A surface that mixes charged side chains with small nonpolar patches poses a chemical problem: a binder must cover the patches while compensating the polar groups it takes out of water. The surface here belonged to an acyl-CoA thioester hydrolase from Bacillota, and the binder was an antibody Fv. All structures and binding outcomes were predicted by computer, not measured.

Target: MNKIAPYERKVFYYETDKMSIMHHSNYIRIFEETRVHFLAQAGMPFEDIEARGILMPVLSVECSYKRPLTFDEPFAVYPEITGFNGTTLKLSYKIYSRKTGELCVEGSSSHCFTDNDLKPLRTKHNYPDIYALFKEYLGIKTGPET

Starting design: VH: EVQLQESGPSLVKPSQTLSLTCSVTGDYYSRILWSWIRKFPGNKLEYMGYITSSGETDYHPSLKSRISITRDTSKNQHYLQLSSVTTEDTATYYCANTVLLYWGEGTLVTVSA VL: DIVLTQSPATLSVTPGDSVSLSCRASQSIGKDLHWYQQKSHESPRLLIKYASKLQSGIPSRFSGSGSGTDFTLSINSVETEDFGMYFCQQTKKFPYTFGGGTKLEIK

Predicted complex (target, then binder):
């Protein structure tokens, strides 16, 4: 099983508001960047999933804002797959400042698998590699440890 | 670098069980899904079945009564057992990781009296 | 089972020719069609995944196209190292199946 490194970058200027604080809506986009980064590291890049005619629409997103991130602040996002039953997928995200080491954002998202017509797919029998990938990573923490 | 190597006997008598091992080596590797494929004389390829990292299996319908694919995760090995073999089971047997694949080098198994 | 029919069975060409190999599925498989090359005494080598995605390390003279039931592997300006067997494989529906192969040989 491939090890998953956290997603890391700095806050971009255009992502901040008048107070130089990352606008809360950008964390949803950062969660998506993290999912793409996760799948690439897991050996099933998102482009391969899409080439098979499989979509992963977002069903829900939640964010809790603990501490702000500011312009040019380095951060790391630690994903975890917290639920998977072959038709729906749940992730959690924890964002830490690399400057202070503090937890800044907690979040979660839920997804389903569909064809290009947004009709639900069941992965266990028809996409056993996708099913096995998410089952293997279910509950695997990417850091940091408590 | 991931490497796949098949091992087992090259000659099996009719009615016996063919048993093959696939060994996976390398520093980091995907253990998501492992396949067994065989190539008959005449270049016909048959996908025999798979086992996933979560233990799910599926087998070609023509083989389902005599095939078993298993794994030992502590040894990074996967196993093929094919019971009640006949001369029609003579083929080169490959293991492969995922459906899209690193193939092993293959091992010829001849079934004859 | 989904039957894949490859044509022609044998394709005889001179190096430098451009060629197309056909794979037809008995029912729609979307883009879940993959192309392999197998030379004598070697394991199959993946060339193209998901109908059109060229694999790393495969020369750009290889390309794939199609979706649904009709798929094509194209080789632009065949080189001597390209002669051998070519197989298509579907992974849309289990049991996964292979085509019967096309032999690419020197004229």
């Amino acid at each position: 099983m491939n090890k998953i490194a956290p997603y890391e970058r700095k806050v971009f200027y255009y992502e901040t508001d008048k107070m130089s604080i990352m606008h809360h809506s950008n964390y949803i986009r950062i969660f998506e960047e993290t999912r793409v980064h996760f799948l690439a590291q897991a050996g099933m890049p998102f482009e391969d999933i899409e080439a098979r005619g499989i979509l992963m629409p977002v069903l829900s997103v939640e964010c809790s804002y603990k501490r702000p991130l500011t312009f040019d602040e380095p951060f790391a996002v630690y994903p975890e797959i917290t639920g998977f039953n072959g038709t729906t997928l749940k992730l959690s995200y924890k964002i830490y400042s690399r400057k202070t080491g503090e937890l800044c954002v907690e979040g979660s998202s839920s997804h389903c698998f569909t064809d290009n017509d947004l009709k639900p797919l069941r992965t266990k029998h028809n996409y056993p590699d996708i099913y096995a990938l998410f089952k293997e990573y279910l509950g695997i923490k990417t850091g940091p440890e408590t | 670098e991931v490497q796949l190597q098949e091992s087992g006997p090259s000659l099996v008598k009719p009615s016996q069980t063919l048993s093959l091992t696939c060994s996976v080596t390398g520093d980091y590797y995907s253990r998501i899904l492992w396949s067994w494929i065989r190539k008959f004389p005449g270049n016909k390829l048959e996908y025999m079945g798979y086992i996933t990292s979560s233990g799910e299996t599926d087998y070609h319908p023509s083989l389902k009564s005599r095939i078993s694919i298993t794994r030992d995760t502590s040894k990074n090995q996967h196993y093929l057992q094919l019971s009640s073999v006949t001369t029609e089971d003579t083929a080169t047997y490959y293991c492969a990781n995922t459906v899209l694949l690193y193939w092993g080098e293959g091992t010829l198994v001849t079934v004859s009296a | 089972d989904i039957v894949l029919t490859q044509s022609p069975a044998t394709l005889s060409v001179t190096p430098g020719d451009s060629v197309s190999l056909s794979c037809r599925a008995s029912q729609s498989i979307g883009k879940d069609l993959h192309w392999y090359q197998q030379k004598s005494h070697e394991s199959p080598r993946l060339l193209i995944k998901y109908a059109s995605k060229l694999q790393s390390g495969i020369p750009s003279r290889f390309s794939g196209s199609g979706s649904g039931t009709d798929f094509t592997l194209s080789i632009n300006s065949v080189e001597t190292e390209d002669f051998g067997m070519y197989f298509c494989q579907q992974t849309k529906k289990f049991p996964y199946t292979f085509g019967g192969g096309t032999k690419l040989e020197i004229k």

Numbering runs sequentially along each chain, following no antibody scheme. Binder residues are marked VH or VL, and unmarked ones belong to the target. The baseline was the best design at the time, initially the starting one.

## Candidate 1

The changes were VH tyrosine 29 to arginine, VH serine 30 to asparagine and VL lysine 92 to valine. In CDR-H1, the tyrosine grazed Met1 and Asn2 and the serine had no lasting contact; the CDR-L3 lysine hydrogen-bonded to Tyr127.

With these changes, the binder was expected to bind less tightly, and they were dropped. No reliable pose emerged to explain why.

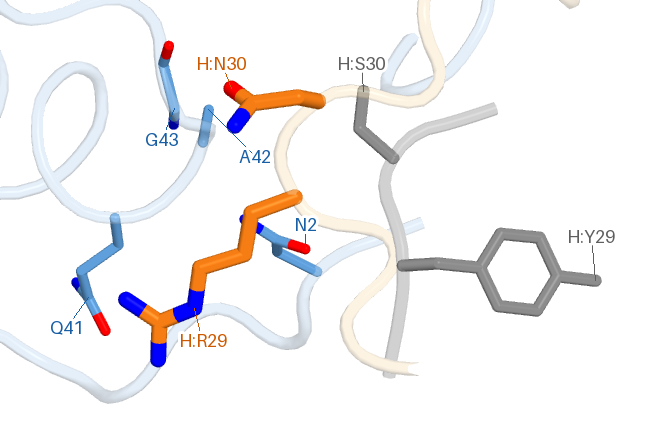
VH tyrosine 29 to arginine and serine 30 to asparagine, overlaid on the baseline pose near Asn2 and Ala42, with old side chains gray, new ones orange and target residues blue. Here and below, any dashes link polar atoms that lie close in one sampled model; a bond that most other predictions lack is treated as absent in the text.

## Candidate 2

The sole change was VH tyrosine 50 to lysine, in CDR-H2, where the ring lay against Pro128.

For this variant, predicted affinity declined sharply, and the baseline stood. The complex could not be modelled confidently. Aromatic rings stack well on proline, and a flexible, charged lysine was probably a poor substitute.

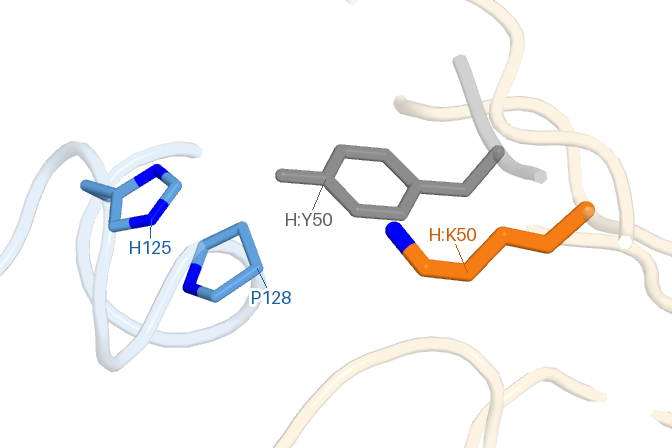
VH tyrosine 50 to lysine, with His125 and Pro128.

## Candidate 3

This candidate combined VH tyrosine 29 to aspartate, isoleucine 32 to arginine and tyrosine 50 to leucine. The old residues respectively brushed Met1 and Asn2; packed against Asp129, Ala132, Leu133 and Glu136; and covered Pro128.

Compared with the baseline, it showed a large loss of predicted affinity and was discarded. Without a dependable pose, either the charge beside Leu133 or the missing ring over Pro128 was a plausible cause.

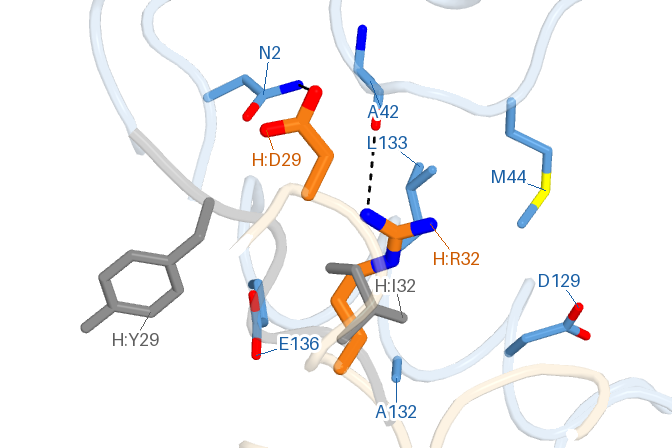
VH isoleucine 32 to arginine and tyrosine 29 to aspartate, with Asn2, Asp129 and Leu133.

## Candidate 4

VH serine 30 to asparagine accompanied VH serine 53 to isoleucine and serine 54 to asparagine, both in CDR-H2. VH Ser30 had no steady partner, VH Ser53 hydrogen-bonded to Glu136, and VH Ser54 skimmed Tyr131, Ala132 and Lys135.

Affinity was judged likely to increase, and this became the baseline. VH Asn54 took over the Glu136 bond and packed on Ala132, while VH Ile53 leaned on Glu136. Together they probably covered more helix without abandoning the carboxylate. VH Asn30 remained unengaged.

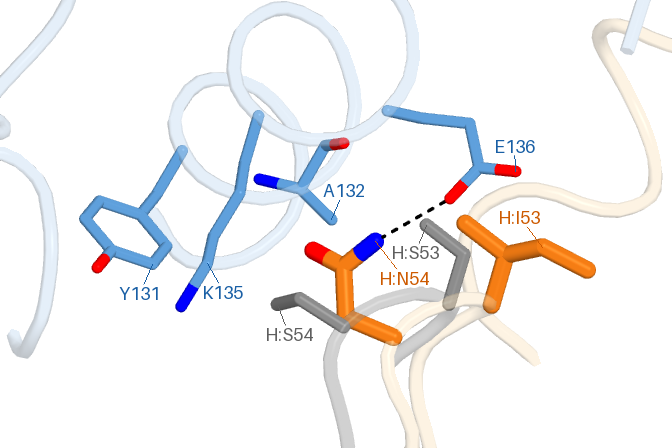
VH serine 54 to asparagine and serine 53 to isoleucine, with Ala132, Lys135 and Glu136.

## Candidate 5

Next came VH tyrosine 29 to arginine, VH arginine 31 to phenylalanine and VL glycine 30 to histidine. Only the tyrosine had steady contacts, touching Asn2, Ala42 and Gly43 and bonding to Asn2 through its backbone.

Introduced together, these gave an improved computed affinity and were kept. VH Arg29 paired backbone to backbone with Met1 and Asn2. In CDR-L1, VL His30 bonded to the Ala51 backbone and packed on Arg52 and Gly53, while VH Phe31 found no partner. Better grip at either site could have accounted for the gain.

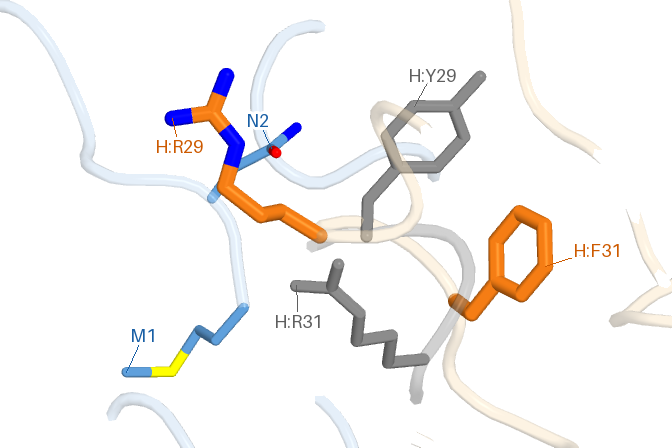
VH tyrosine 29 to arginine and arginine 31 to phenylalanine near Met1 and Asn2, with the old binder overlaid on the new pose.

## Candidate 6

The changes were VH arginine 29 to lysine, leucine 33 to tyrosine and tyrosine 50 to phenylalanine. The old residues contacted Met1 and Asn2, Asp129, and Pro128, respectively.

With this set, the binder was expected to bind far less tightly, so the baseline stayed. No trustworthy pose resulted. The bulkier VH Tyr33 may have crowded the interface, but its effect was not isolated.

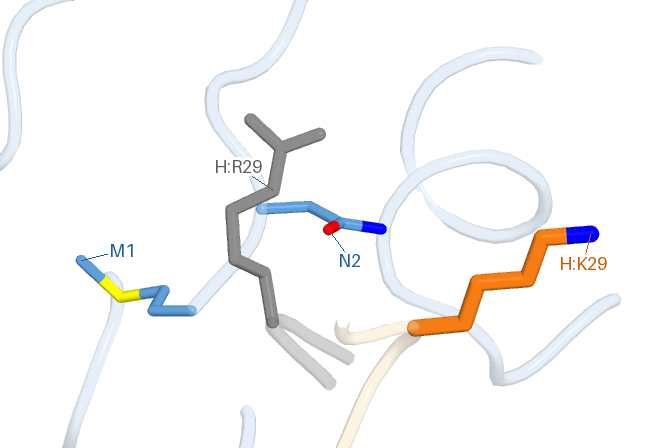
VH arginine 29 to lysine, overlaid on the baseline pose beside Met1 and Asn2.

## Candidate 7

VL aspartate 32 to alanine was tested alone. This CDR-L1 aspartate had formed a salt bridge with Arg52 at the start, but by now merely packed against it.

For the alanine variant, modelled affinity improved, and it was carried forward. The Arg52 packing survived, and VL Lys31 gained packing and a backbone bond with Ala51 as VL His30 lost its bond there. Removing a poorly paired carboxylate probably reduced the cost of shedding water and let the loop settle.

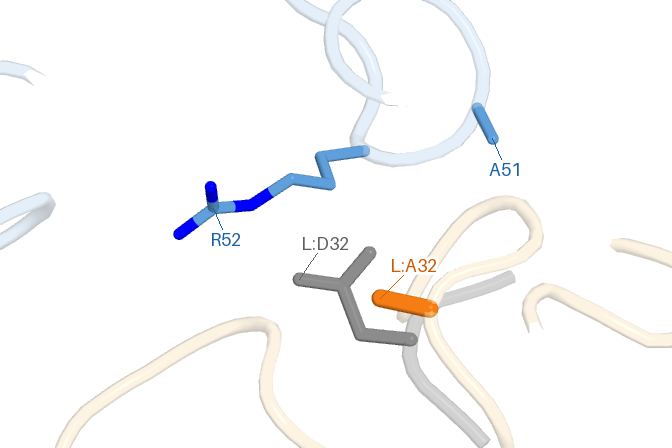
VL aspartate 32 to alanine, with Ala51 and Arg52.

## Candidate 8

This candidate carried VH isoleucine 32 to leucine, VH glutamate 56 to aspartate and VL lysine 92 to valine. The isoleucine touched Asp129 and Leu133, the glutamate grazed Lys124, and the lysine bonded to Tyr127.

Relative to the baseline, it gained predicted affinity and was adopted. VH Leu32 kept the same partners and VH Asp56 stayed peripheral. VL Val92 packed on Arg52 and bonded to Tyr127 through its backbone, while VH Asn30 reached Asn2. Removing a positive charge near Arg52 may have helped. All the changes from candidate 1 were now in the baseline, suggesting that their effect depended on context.

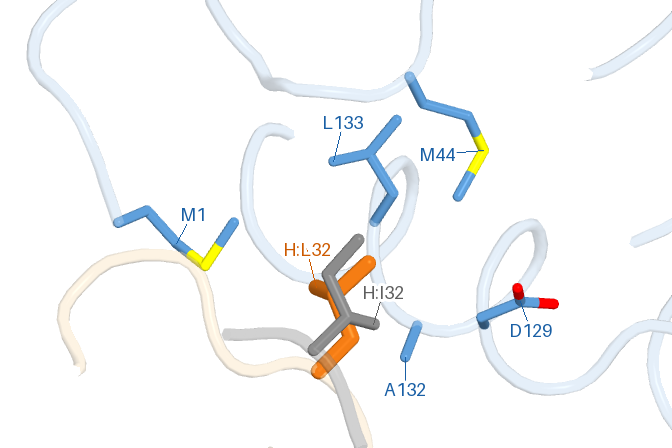
VH isoleucine 32 to leucine, with Met1, Asp129 and Leu133.

## Candidate 9

VH tyrosine 50 to tryptophan joined VL lysine 49 to valine and VL phenylalanine 94 to proline. The tyrosine covered Pro128, the framework lysine formed a salt bridge with Asp48, and the CDR-L3 phenylalanine's backbone bonded to Asn126.

Affinity was forecast to decrease, and the set was rejected. VH Trp50 still met Pro128, but VL Val49 lost the target and VL Pro94, lacking a backbone NH, only packed on Asn126. The lost polar links were a likely cause.

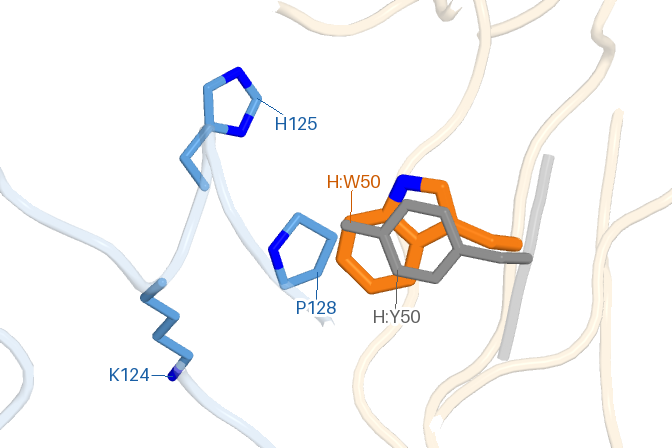
VH tyrosine 50 to tryptophan, with Lys124, His125 and Pro128.

## Candidate 10

VH threonine 52 to serine came with VL lysine 53 to arginine, threonine 91 to aspartate and phenylalanine 94 to tryptophan. VH Thr52 grazed Pro128 and Ala132, and VL Lys53, in CDR-L2, paired with Glu47 and Asp48. The backbones of VL Thr91 and VL Phe94 bonded to Arg52 and Asn126, respectively.

These changes gave a higher predicted affinity and entered the baseline. VL Arg53 kept the Asp48 bridge and bonded to the Glu47 backbone. Both CDR-L3 backbone bonds persisted, while VL Asp91 added a salt bridge to Arg52 and VL Trp94 packed on His125. VH Ser52 made little contact, so the gain probably came from VL.

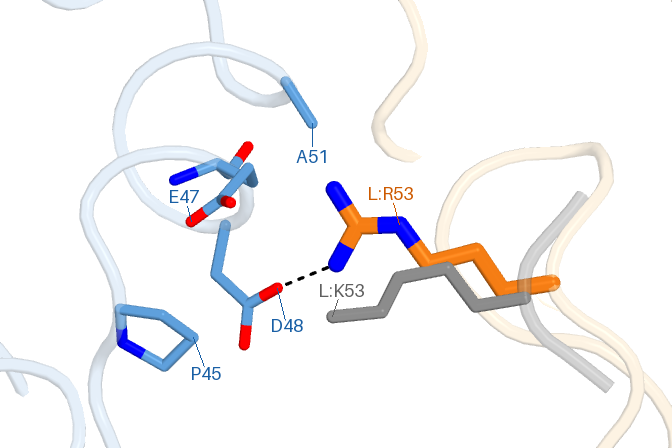
VL lysine 53 to arginine, with Glu47, Asp48 and Ala51.

## Candidate 11

The changes were VH arginine 29 to asparagine, VH isoleucine 53 to histidine and VL histidine 30 to leucine. The arginine held Met1, the isoleucine touched Met1 and Glu136, and the histidine lay on Arg52 and Gly53.

With them, the binder was expected to bind much less tightly, and none was kept. VH Asn29 preserved the backbone pairing, but VH His53 and VH Leu32 lost Met1, and VL Leu30 only skimmed the target. Looser packing on both chains probably contributed.

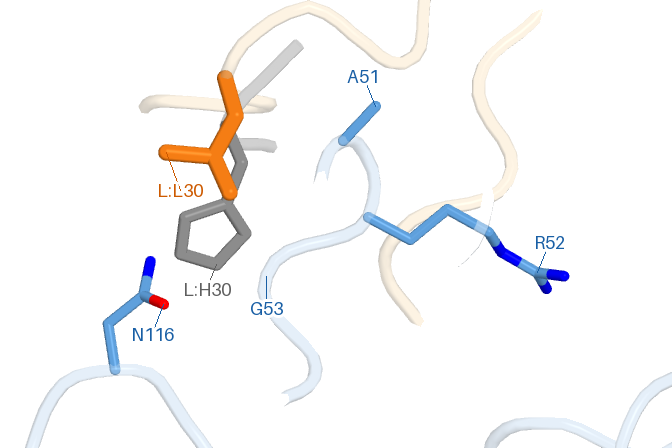
VL histidine 30 to leucine, with Ala51, Arg52 and Gly53.

## Candidate 12

This candidate had VH isoleucine 53 to leucine, VL tyrosine 50 to asparagine and VL lysine 93 to histidine. The isoleucine contacted Met1 and Glu136, the tyrosine spanned Asp48, Ala51 and Arg52, and the lysine brushed Asn126.

For this variant, computed affinity held roughly steady, and the baseline was retained. VL Asn50 hydrogen-bonded to Asp48, perhaps offsetting the lost ring. VL His93 stayed marginal. Met1 packing and the VH Asn54 bond to Glu136 lapsed, suggesting neither was indispensable.

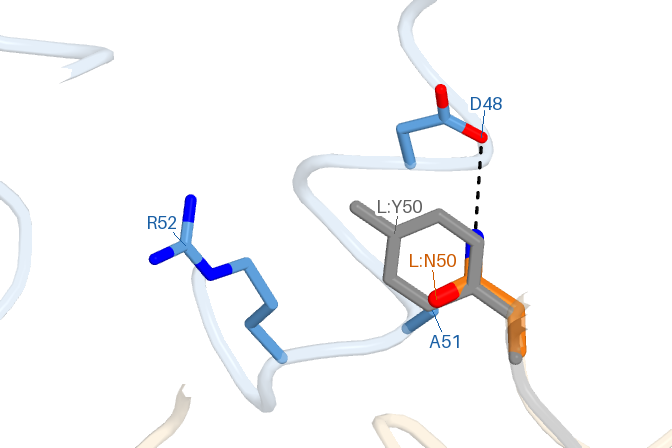
VL tyrosine 50 to asparagine, with Asp48, Ala51 and Arg52.

## Candidate 13

VH leucine 100 to phenylalanine, in CDR-H3, accompanied VL serine 52 to aspartate, glutamine 55 to glutamate and lysine 93 to arginine. Only the lysine reached the target, lightly, at Asn126.

Against the baseline, predicted affinity showed essentially no change, and the set was not adopted. VL Arg93 packed on Asn126 and Tyr127, while the other new residues stayed clear. VL Asp91 lost its Arg52 bridge and neared the like-charged Asp129, so gains and losses may have cancelled.

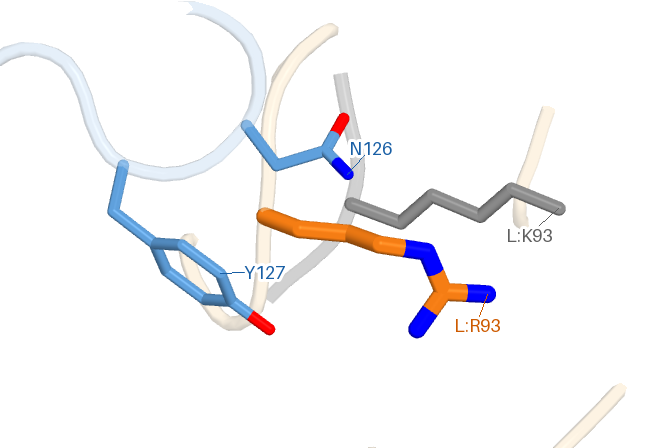
VL lysine 93 to arginine, with Asn126 and Tyr127.

## Candidate 14

VH tyrosine 50 to phenylalanine and threonine 98 to isoleucine were combined with VL lysine 31 to tyrosine and tyrosine 96 to glutamate. The old VH residues packed on Pro128 and Asp129, respectively. VL Lys31 held Ala51, and VL Tyr96 bonded to Arg52 and the Asn126 backbone.

Affinity was predicted to fall, and the baseline stood. VH Phe50 and VL Tyr31 preserved their contacts, but VH Ile98 and VL Glu96 disengaged. Losing the tyrosine that linked separate target segments was a plausible cause.

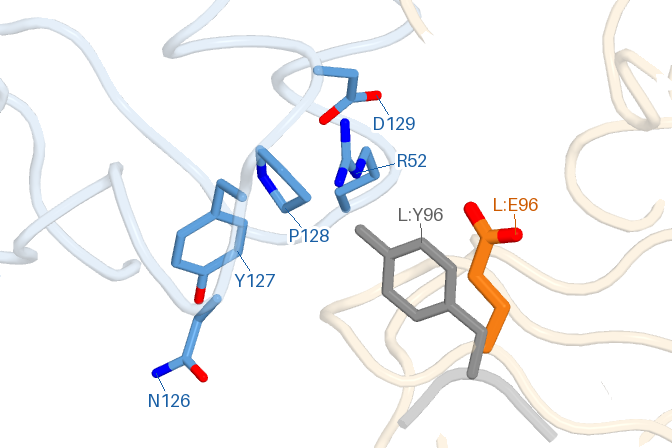
VL tyrosine 96 to glutamate, with Arg52, Asn126 and Asp129.

## Candidate 15

The changes were VH asparagine 30 to valine, VH leucine 32 to threonine and VL valine 92 to leucine. The asparagine bonded to Asn2; the leucine touched Met1, Asp129 and Leu133; and the valine engaged Arg52 and Tyr127.

Together they gave a severely compromised modelled affinity and were discarded. VH Val30 could not hydrogen-bond through its side chain, and the shorter VH Thr32 kept only Leu133. VL Leu92 lost the Tyr127 bond, and VL Asp91 and VL Tyr96 lost polar links to Arg52. The damage was probably cumulative.

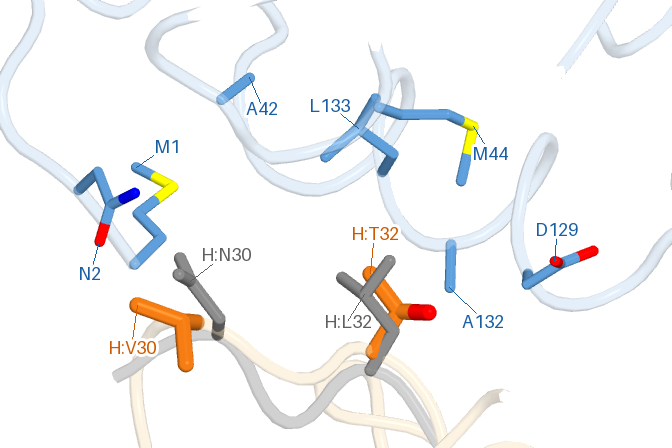
VH leucine 32 to threonine and asparagine 30 to valine, with Met1, Asn2 and Leu133.

## Candidate 16

This candidate carried VH leucine 32 to methionine, serine 52 to arginine and asparagine 54 to aspartate. The leucine touched Met1, Asp129 and Leu133, the serine grazed Ala132, and the asparagine packed on Ala132 and Lys135 and bonded to Glu136.

With these, the binder was expected to bind less tightly, and they were dropped. VH Met32 traded Met1 for Ala132, and VH Asp54 traded the Glu136 bond for a Lys135 salt bridge. VH Arg52 added packing but sat near Lys124 and Lys135, where repulsion may have outweighed the gains.

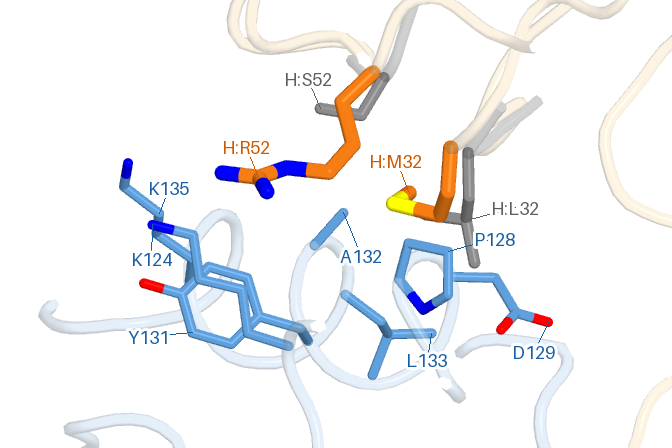
VH leucine 32 to methionine and serine 52 to arginine, with Lys124, Leu133 and Lys135.

## The final design and the target's preferences

Candidate 10 was the best overall, accumulating the changes from candidates 4, 5, 7, 8 and 10. Its interface was modelled confidently, and its predicted binding far exceeded that of the starting design.

Final design: VH: EVQLQESGPSLVKPSQTLSLTCSVTGDYRNFLLWSWIRKFPGNKLEYMGYISINGDTDYHPSLKSRISITRDTSKNQHYLQLSSVTTEDTATYYCANTVLLYWGEGTLVTVSA VL: DIVLTQSPATLSVTPGDSVSLSCRASQSIHKALHWYQQKSHESPRLLIKYASRLQSGIPSRFSGSGSGTDFTLSINSVETEDFGMYFCQQDVKWPYTFGGGTKLEIK

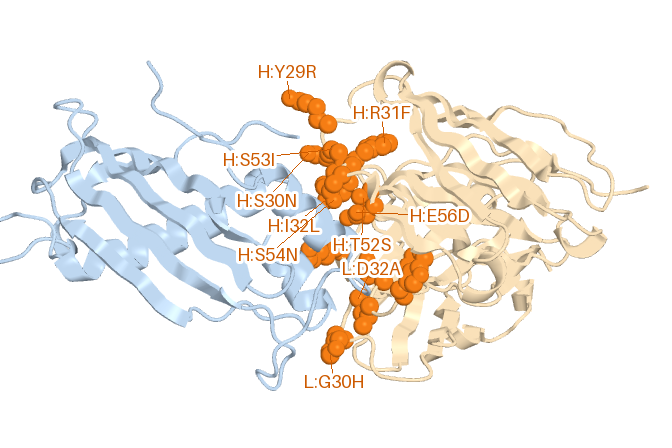
The final complex, with the target pale blue, the binder pale orange and side chains differing from the start as orange spheres.

On VH, the predictions favored nonpolar Leu32 against the target's Leu133 and Met1, and Tyr50 over Pro128. VH Ile53 and VH Asn54 supplied packing and a neutral hydrogen-bond donor at Glu136, while VH Arg29 and VH Asn30 held the target's N-terminus.

On VL, they favored surrounding the target's Arg52 with a ring at position 30, small nonpolar residues at 32 and 92, a carboxylate at 91 and tyrosine at 96. VL Arg53 complemented the acidic Glu47 and Asp48, and VL Trp94 offered a ring to His125 and a backbone bond to Asn126.

The predictions disfavored lysine at VH 50 and a poorly paired acid at VL 32, the only changes tested alone. More tentatively, they argued against charged or short polar residues at VH 32, positive charge at VH 52, proline at VL 94 and loss of the tyrosine at VL 96.